The target is an AbfB domain-containing protein from Streptomyces sp. NRRL S-350, and the sequence used here may cover just one domain. The site combines a strand running from Trp11 to Thr15, nearby strand residues including Leu23, Ser70 and Phe72, and loops around Ser20 and Val114.

Target sequence: SPAGDKADATWIVRTGLADSSCLSFESANKPGQFLHHSAFELYLNADNGGGTFAQDATFCPTPGNSGQGSSFRSANYPTKYLRHYAYTAYIASNGGSNSWDSATSWAADTSWLVAQPWS

The binder is a 126-residue nanobody that reaches this site with all three of its CDR loops. Residues are numbered sequentially along each chain, with no antibody numbering scheme.

Starting nanobody: QVQLQESGGGLVQAGGSLRLSCAASERLSRDNITGWFRQGPGKEREFAAAIALLLRETYYADSVKGRFTISRDNDKNTVYLQMNSLKPDDTAVYYCAASDEYVFGRYSEESEYDYWGQGTQVTVSS

Predicted structure:
């Protein structure tokens, strides 16, 4: 789980809004609000019913990139994974052009241990 | 209301194996979590294993890791607990439990689970 995640979020695992084989994460603290990316940063907002929001809020589980836990690949940016980096969550490529795409510790930062709370 | 029915309990010698089944009366939500809890003589009920369908994840109490395997047959609305290398300490009533939704990380909390079976007795003789 991300260390220092300031959103005291407890996440309900939902069927993916854009792809029923994937997941979306609803905030238990703010029902109806889903984790989604915008400009590769993560936000919590209400489902507006639009296709773009649905795709931005859909993450496909894969074996953890570190070999432990799970990684969550963005449905609409399939080279980018949910990553905790510098106190904030992103979708990040391994070695892309953004600062949060840093290859340093990328595999570990994208591997989420299911037994730990995210808040 | 979903009803859960356990089966497969019984008497077995230490080192033996049993397979428990938990049949749901109707198809559960894809968002659900299903698990097994157990209550030994004079002990509080404790978590044993759970499976979360969407994540394709299985979870185990430390005391059963490597010996117990939870699995699911969606066609039959059934969850199984394969118990190998049984020990006398595994003697307990085993309860199947399920919830309409899975709150990430809370697989071992009894309060997470809305539906409970009546339990099946497993007795492991030394």
């Amino acid at each position: 789980s991300p260390a220092g995640d300031k959103a005291d979020a407890t996440w309900i695992v939902r069927t993916g809004l854009a792809d029923s084989s994937c997941l979306s994460f609803e905030s238990a603290n703010k029902p109806g609000q889903f984790l989604h990316h915008s400009a590769f940063e993560l936000y919590l907002n209400a489902d507006n019913g639009g296709g773009t929001f649905a795709q931005d809020a859909t993450f496909c589980p894969t074996p953890g990139n570190s070999g432990q836990g799970s990684s969550f690949r963005s449905a609409n940016y399939p080279t980018k994974y949910l990553r905790h980096y510098a106190y904030t969550a992103y979708i990040a490529s391994n070695g892309g052009s953004n600062s949060w795409d840093s290859a340093t510790s990328w595999a570990a930062d994208t591997s989420w241990l299911v037994a730990q709370p995210w808040s | 209301q979903v009803q859960l029915q356990e089966s497969g309990g019984g008497l077995v010698q230490a080192g033996g194996s049993l397979r428990l089944s938990c049949a749901a009366s109707e198809r559960l939500s894809r968002d659900n979590i299903t698990g097994w809890f157990r209550q030994g003589p004079g002990k509080e009920r404790e978590f044993a294993a759970a499976i979360a369908l969407l994540l394709r994840e299985t979870y185990y109490a430390d005391s059963v890791k490597g010996r117990f395997t939870i699995s699911r047959d969606n066609d039959k609305n059934t969850v199984y607990l394969q118990m190998n290398s049984l020990k006398p300490d595994d003697t307990a009533v085993y309860y199947c439990a399920a919830s309409d939704e899975y709150v990430f990380g809370r697989y071992s909390e009894e309060s997470e689970y809305d539906y409970w079976g009546q339990g099946t007795q497993v007795t492991v003789s030394s």

All structures and binding effects here are model predictions, not experimental findings. Each mutant is built on and compared with the baseline, meaning the best design so far.

## Mutant 1: positions 57 and 106

Glu57His/Arg106Leu may make the nanobody a far less potent binder than the baseline. Glu57 in CDR2 normally hydrogen-bonds to the target's Ser70, and Arg106 in CDR3 to its Thr10. The mutant cannot be placed reliably on the target, and this pairing does not reveal which edit is responsible.

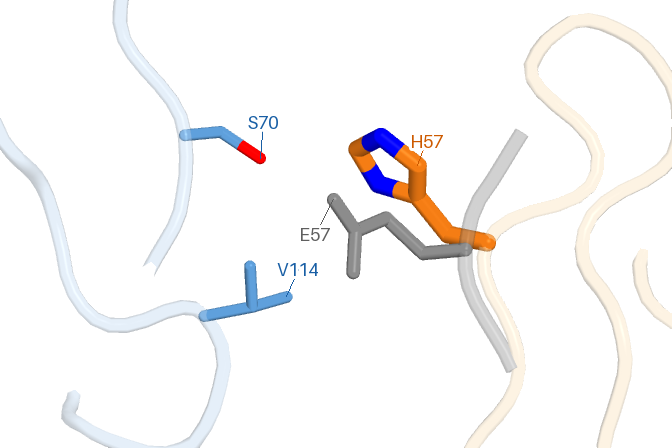
Glu57His laid onto the earlier design's pose, with the old side chain gray, the new one orange and the target's Ser70 and Val114 blue. In every panel, a dashed line is a polar contact in that particular model; the discussion ignores those that don't recur across predictions.

## Mutant 2: position 54

For Leu54Phe, the predicted binding verdict is unfavorable. Leu54 in CDR2 nestles against the target's Val13, Arg14, Thr15 and Leu23, whereas the mutant has no dependable binding geometry. Both side chains are hydrophobic, so the likely problem is shape: a rigid ring may not fit where a branched leucine does.

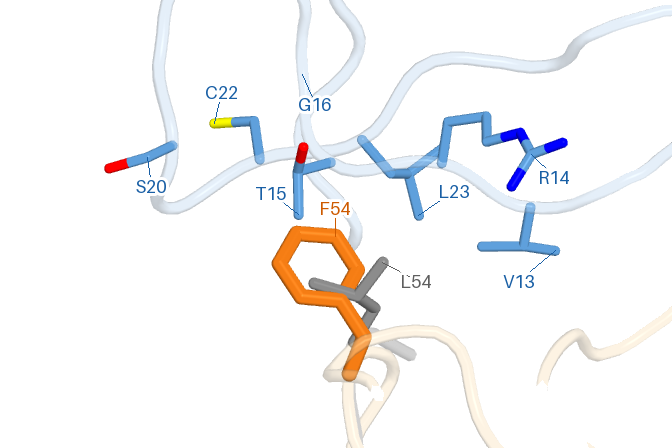
Leu54Phe with the target's Val13, Arg14, Thr15 and Leu23.

## Mutant 3: positions 31 and 103

Versus the baseline, Asp31Glu/Val103Arg is predicted to be a much stronger binder. In CDR1, Glu31 keeps the aspartate's salt bridge to the target's Arg14 and its hydrogen bonds to Thr15. In CDR3, Arg103 rests against the target's Thr10, which valine only grazed. The binder's Arg106 also settles against Thr10, while its Leu54 loses contact with the target's Val13.

Longer side chains may reach their partners more comfortably, though neither edit can be credited alone. Both carry forward.

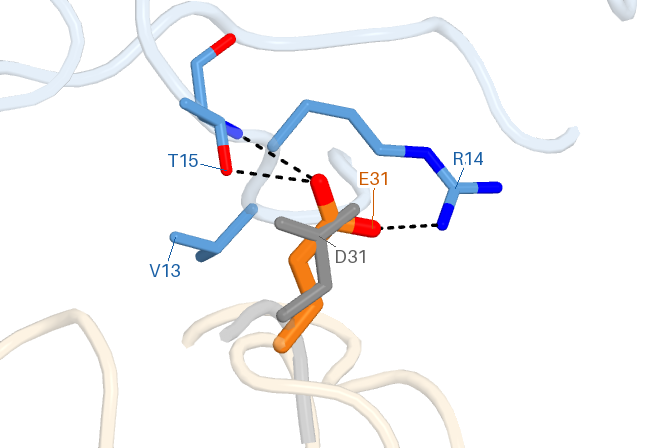
Asp31Glu with the target's Val13, Arg14 and Thr15.

## Mutant 4: positions 55 and 59

Leu55Thr/Tyr59Leu is predicted to reduce affinity sharply. In the baseline's CDR2, Leu55 lies against the target's Leu23 and Phe72, and Tyr59 against its Val114. No convincing complex emerges for the mutant. Threonine is shorter and more polar than leucine, so it may cover that oily patch poorly, although the second edit could contribute.

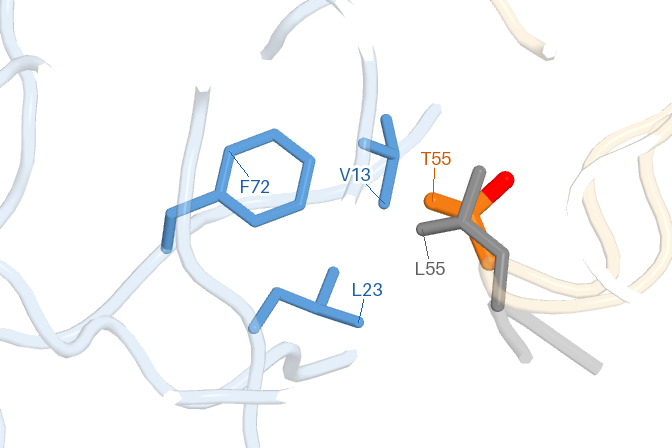
Leu55Thr with the target's Val13, Leu23 and Phe72.

## Mutant 5: positions 102 and 106

With Tyr102Arg/Arg106Ile, modelled engagement of the target wanes dramatically. Tyr102 in CDR3 ordinarily leans on the target's Val13 and forms a backbone-to-backbone hydrogen bond with it, while Arg106 bonds to the target's Thr10. The mutant's placement is uncertain. Arginine could make the same backbone bond, but its charge is plausibly a poor match for valine.

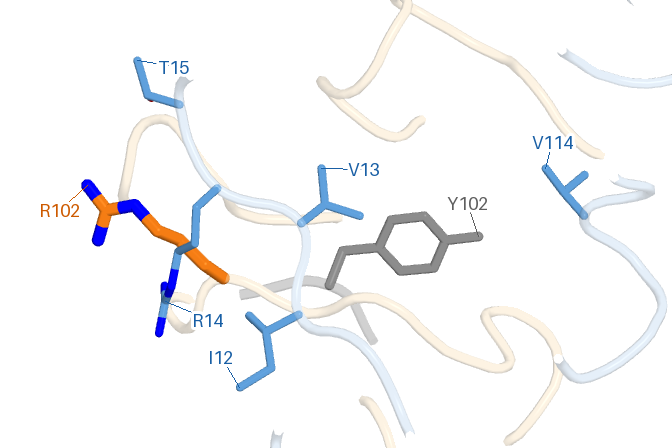
Tyr102Arg laid onto the earlier design's pose, near the target's Ile12, Val13 and Arg14.

## Mutant 6: positions 31 and 105

Glu31Ser/Gly105Asp may leave the binder far less potent, and the model finds no trustworthy pose. Serine cannot replace Glu31's salt bridge to the target's Arg14. Gly105 in CDR3 only skims the target's Val114 and Ala115, so aspartate would put a charge beside nonpolar residues while restricting the loop's backbone. Either change could be costly.

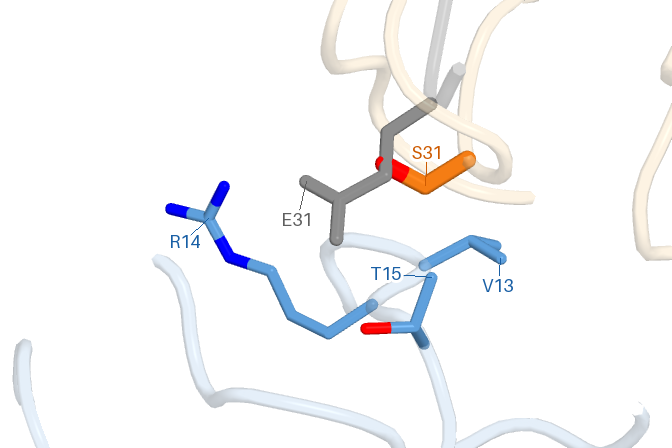
Glu31Ser with the target's Val13, Arg14 and Thr15.

## Mutant 7: positions 30 and 57

Looking at Arg30Lys/Glu57Pro, the computed binding verdict is strongly unfavorable. Lys30 in CDR1 preserves arginine's hydrogen bond to the backbone of the target's Ser20. Pro57 gives up the bond to the target's Ser70, and the binder's Phe104 loses contact with the target's Val114. These modest changes hardly explain so large a drop, but proline may also strain CDR2.

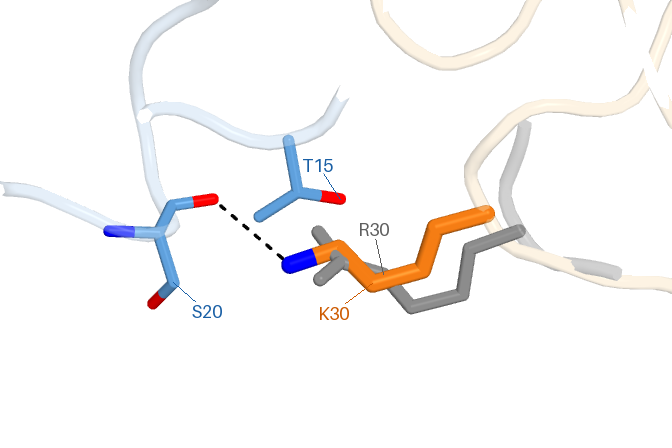
Arg30Lys with the target's Thr15 and Ser20.

## Mutant 8: positions 55 and 105

Versus the baseline, Leu55Tyr/Gly105Gln is predicted to be the weaker binder. Tyr55 still meets the target's Leu23 but trades Phe72 for Pro61, and Gln105 merely brushes the target loop from Trp112 to Ala115. The binder's Phe104 gains the target's Trp11 and Phe25, while both it and Tyr59 lose the target's Val114. The added bulk seems to rearrange the interface without improving its fit.

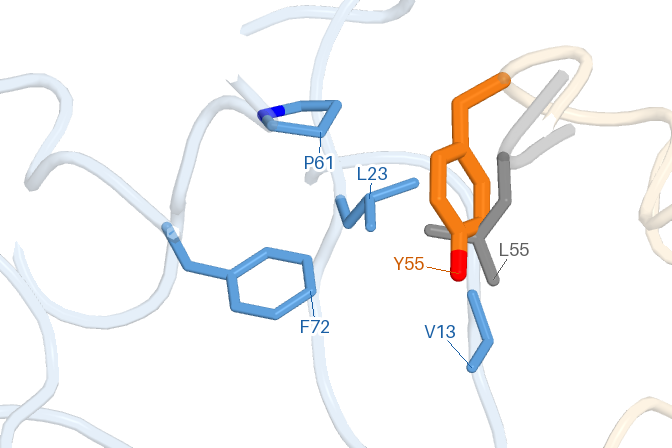
Leu55Tyr with the target's Val13, Leu23, Pro61 and Phe72.

## Mutant 9: position 30

Arg30Tyr is predicted to reduce affinity relative to the baseline. Arg30 donates a hydrogen bond to the backbone of the target's Ser20, whereas tyrosine makes no lasting contact. A long, flexible donor probably reaches that backbone more easily than a hydroxyl fixed on a ring.

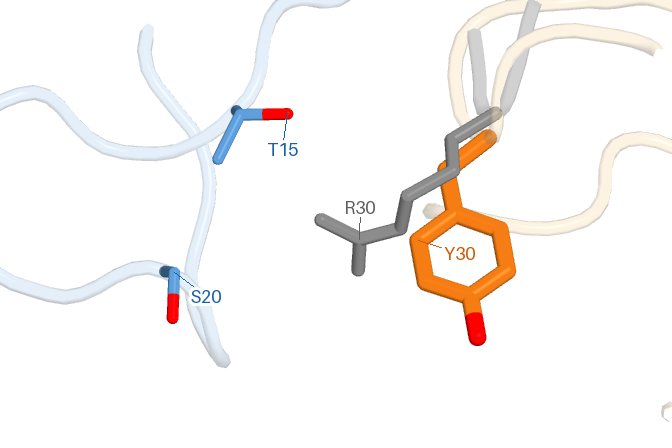
Arg30Tyr with the target's Thr15 and Ser20.

## Mutant 10: positions 59 and 107

With Tyr59Pro/Tyr107Asn, predicted engagement of the target stays about the same. Tyr59 had rested on the target's Val114, and Tyr107 in CDR3 on Val114 and Ala115. Their replacements make only glancing contact there, while the binder's Leu54 regains the target's Val13. The two rings therefore look dispensable, at least together, but the baseline stays as it is.

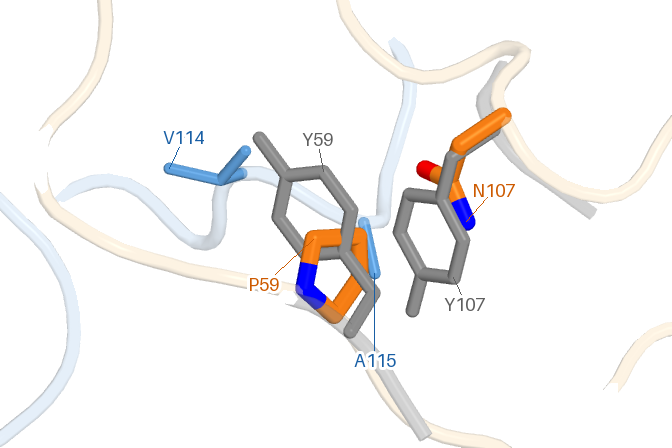
Tyr59Pro and Tyr107Asn with the target's Val114 and Ala115.

## Mutant 11: position 57

Glu57Ala may make the binder more potent than the baseline. Alanine loses the hydrogen bond to the target's Ser70 and scarcely reaches it. The binder's Tyr59 and Phe104 shift from the target's Val114 to Leu113, and its Tyr107 also leaves Val114.

One reading is that partly burying glutamate's charge costs more than its hydrogen bond repays. Ala57 joins the baseline.

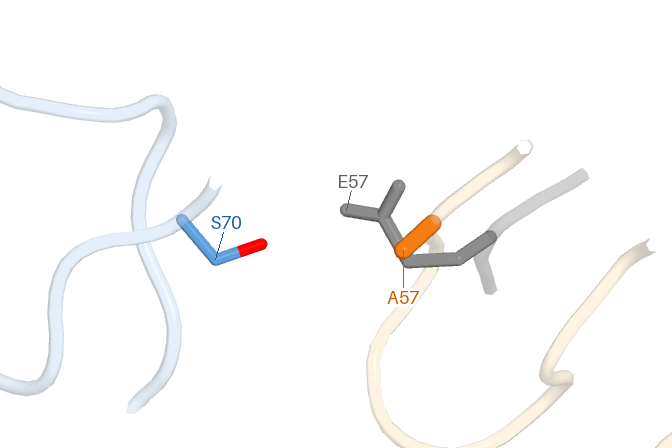
Glu57Ala with the target's Ser70.

## Mutant 12: positions 104 and 105

For Phe104Met/Gly105Leu, the predicted binding verdict is heavily unfavorable. Phe104 bonds backbone to backbone with the target's Trp11 and sits among its Val13, Phe72, Trp112, Leu113 and Trp118, while Gly105 just grazes Leu113. The mutant finds no reliable fit. Methionine lacks the flat ring that appears to suit this hydrophobic surface, and leucine may crowd the loop.

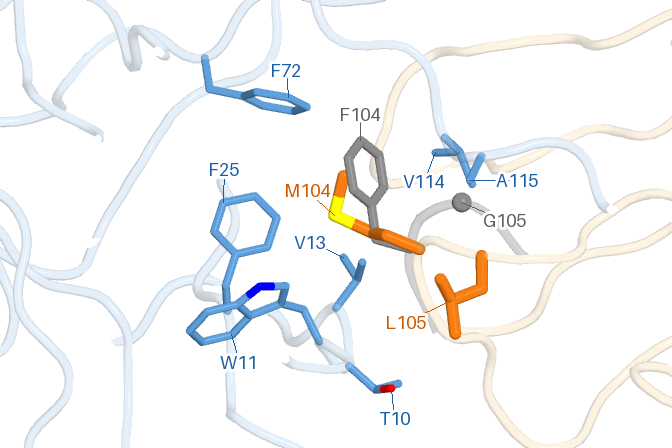
Phe104Met and Gly105Leu with the target's Trp11, Val13, Phe72 and Val114.

## Mutant 13: positions 55 and 102

Versus the baseline, Leu55Val/Tyr102Thr is expected to be a far weaker binder. Leu55 now touches the target's Val13, Leu23 and Phe72, and Tyr102 also covers Val13. Both replacements are smaller and branch close to the backbone, so they may leave this patch underfilled. The model cannot settle on a pose to show it.

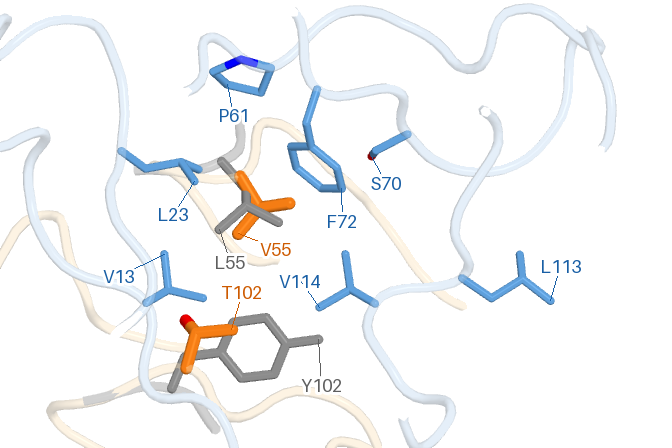
Leu55Val and Tyr102Thr with the target's Val13, Leu23 and Phe72.

## Mutant 14: positions 30 and 53

Arg30Gly/Leu53Pro is predicted to cut affinity severely, and the resulting complex is poorly defined. Glycine removes the side chain that bonds to the backbone of the target's Ser20. Leu53 has no stable target contact, but a proline there could distort CDR2 right beside the binder's Leu54 and Leu55.

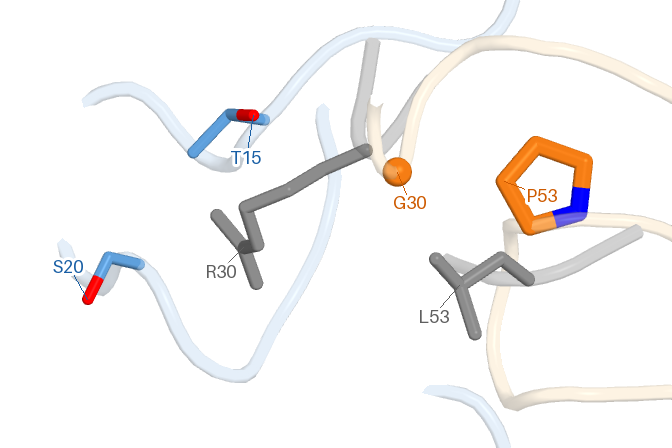
Arg30Gly and Leu53Pro laid onto the earlier design's pose, with the target's Thr15 and Ser20.

## Mutant 15: position 101

With Glu101Gly, modelled engagement of the target is essentially unchanged. Glu101 in CDR3 lies against the target's Ile12 and forms a salt bridge with Arg14, and glycine keeps neither contact. The bridge may add little because the binder's Glu31 already pairs with that arginine. The baseline retains Glu101.

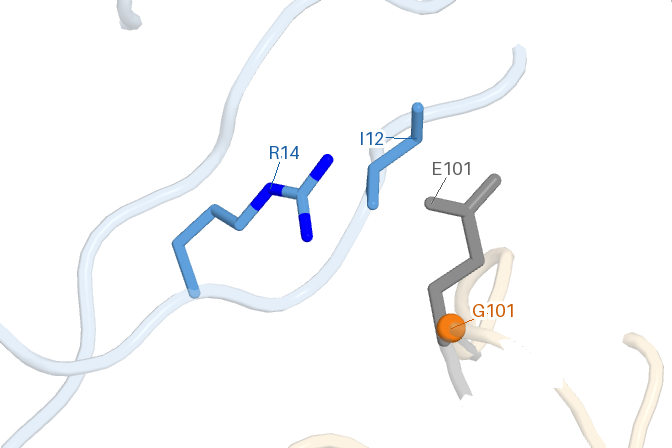
Glu101Gly with the target's Ile12 and Arg14.

## Mutant 16: positions 55 and 59

Leu55Tyr/Tyr59Asp may render the binder much less potent, with no credible pose remaining. Tyrosine again replaces the leucine that meets the target's Val13, Leu23 and Phe72, while aspartate replaces a ring resting on its Leu113. Since position 59 tolerated proline in Mutant 10, losing that ring is a less likely explanation than the new charge or the bulk at 55.

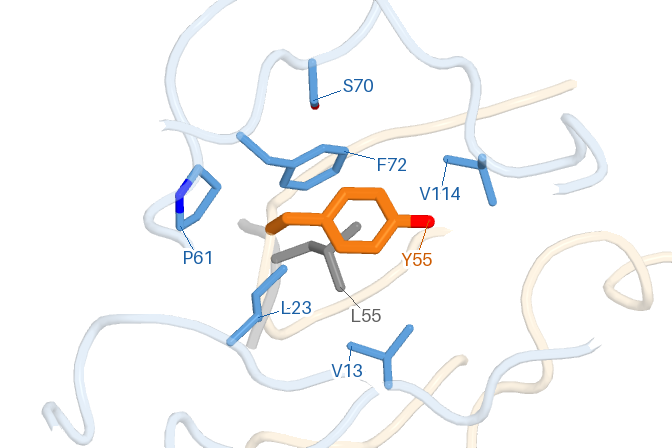
Leu55Tyr with the target's Val13, Leu23, Pro61 and Phe72.

## Mutant 17: positions 55 and 102

Looking at Leu55Phe/Tyr102Arg, the computed binding verdict is deeply unfavorable. Both original residues contact the target's Val13, and the mutant cannot be positioned with confidence. Phenylalanine may be too bulky and arginine too polar for this patch. Tyr102Arg also appeared in Mutant 5, so the ring at 55 cannot be blamed on its own.

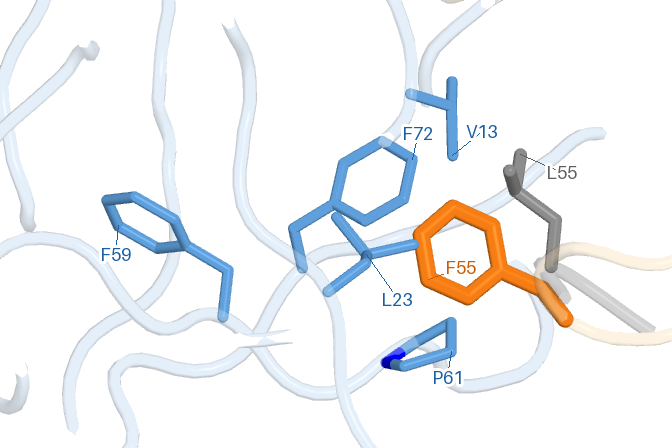
Leu55Phe laid onto the earlier design's pose, with the target's Val13, Leu23, Pro61 and Phe72.

## Mutant 18: positions 57 and 106

Versus the baseline, Ala57Gln/Arg106Leu is predicted to be the stronger binder. Gln57 restores the hydrogen bond to the target's Ser70 without glutamate's charge, while Leu106 lets go of the target's Thr10. The binder's Arg30 gains a hydrogen bond to the target's Thr15, and its Phe104 returns to the target's Val114.

Both edits are kept, though their contributions cannot be separated. Arg106Leu was also in Mutant 1, which points to histidine as the trouble there, although the backgrounds differ.

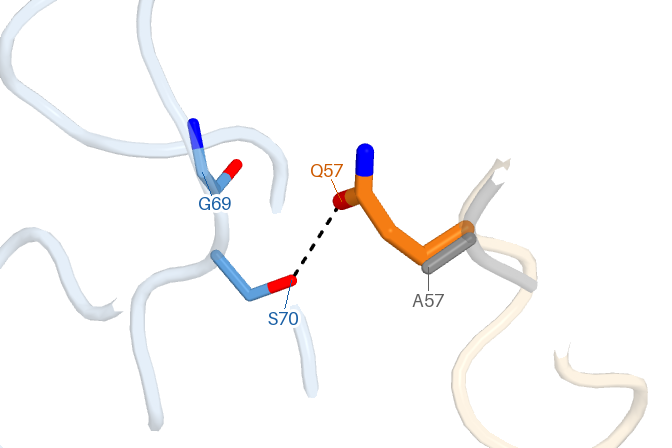
Ala57Gln with the target's Gly69 and Ser70.

## The resulting design

The best design overall carries Asp31Glu/Glu57Gln/Val103Arg/Arg106Leu. It is predicted to bind far better than the starting nanobody, and its interface is modelled with confidence.

Final nanobody: QVQLQESGGGLVQAGGSLRLSCAASERLSRENITGWFRQGPGKEREFAAAIALLLRQTYYADSVKGRFTISRDNDKNTVYLQMNSLKPDDTAVYYCAASDEYRFGLYSEESEYDYWGQGTQVTVSS

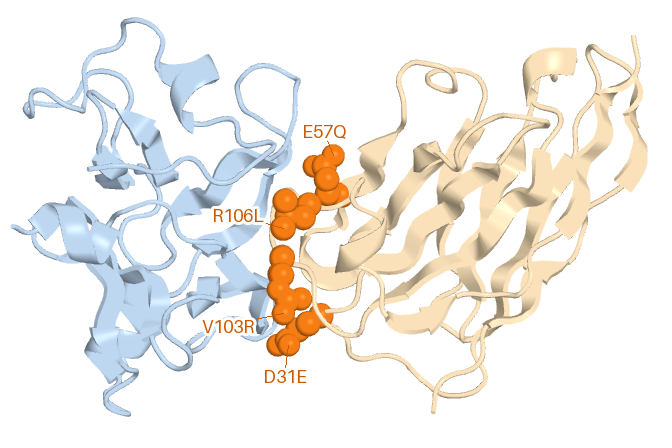
The whole final complex, with the target pale blue, the binder pale orange and the side chains that differ from the start as orange spheres.

## What this target wants

The predictions favor a hydrophobic center with closely matched shapes. That means leucines at binder positions 54 and 55 over the target's Leu23, and aromatic rings at 102 and 104, where CDR3 also bonds to the backbone of the target's Val13 and Trp11. Only position 54 was tested alone, so the other preferences are less certain.

Around that center, the predictions favor arginine at binder position 30 for the target's Ser20 and Thr15, and an acid at 31 for its Arg14. Glutamate there does well alongside Arg103, which meets the target's Thr10. Position 57, facing the target's Ser70, seems to prefer a neutral side chain that is small or flexible, such as alanine or glutamine. The original side chains at 59, 101, 106 and 107 look less essential.

The predictions argue against rings at 54 or 55, shorter residues at 55, arginine or threonine at 102, histidine or proline at 57, proline at 53, and replacing Gly105. Most of those warnings come from paired edits, so treat them as cautions.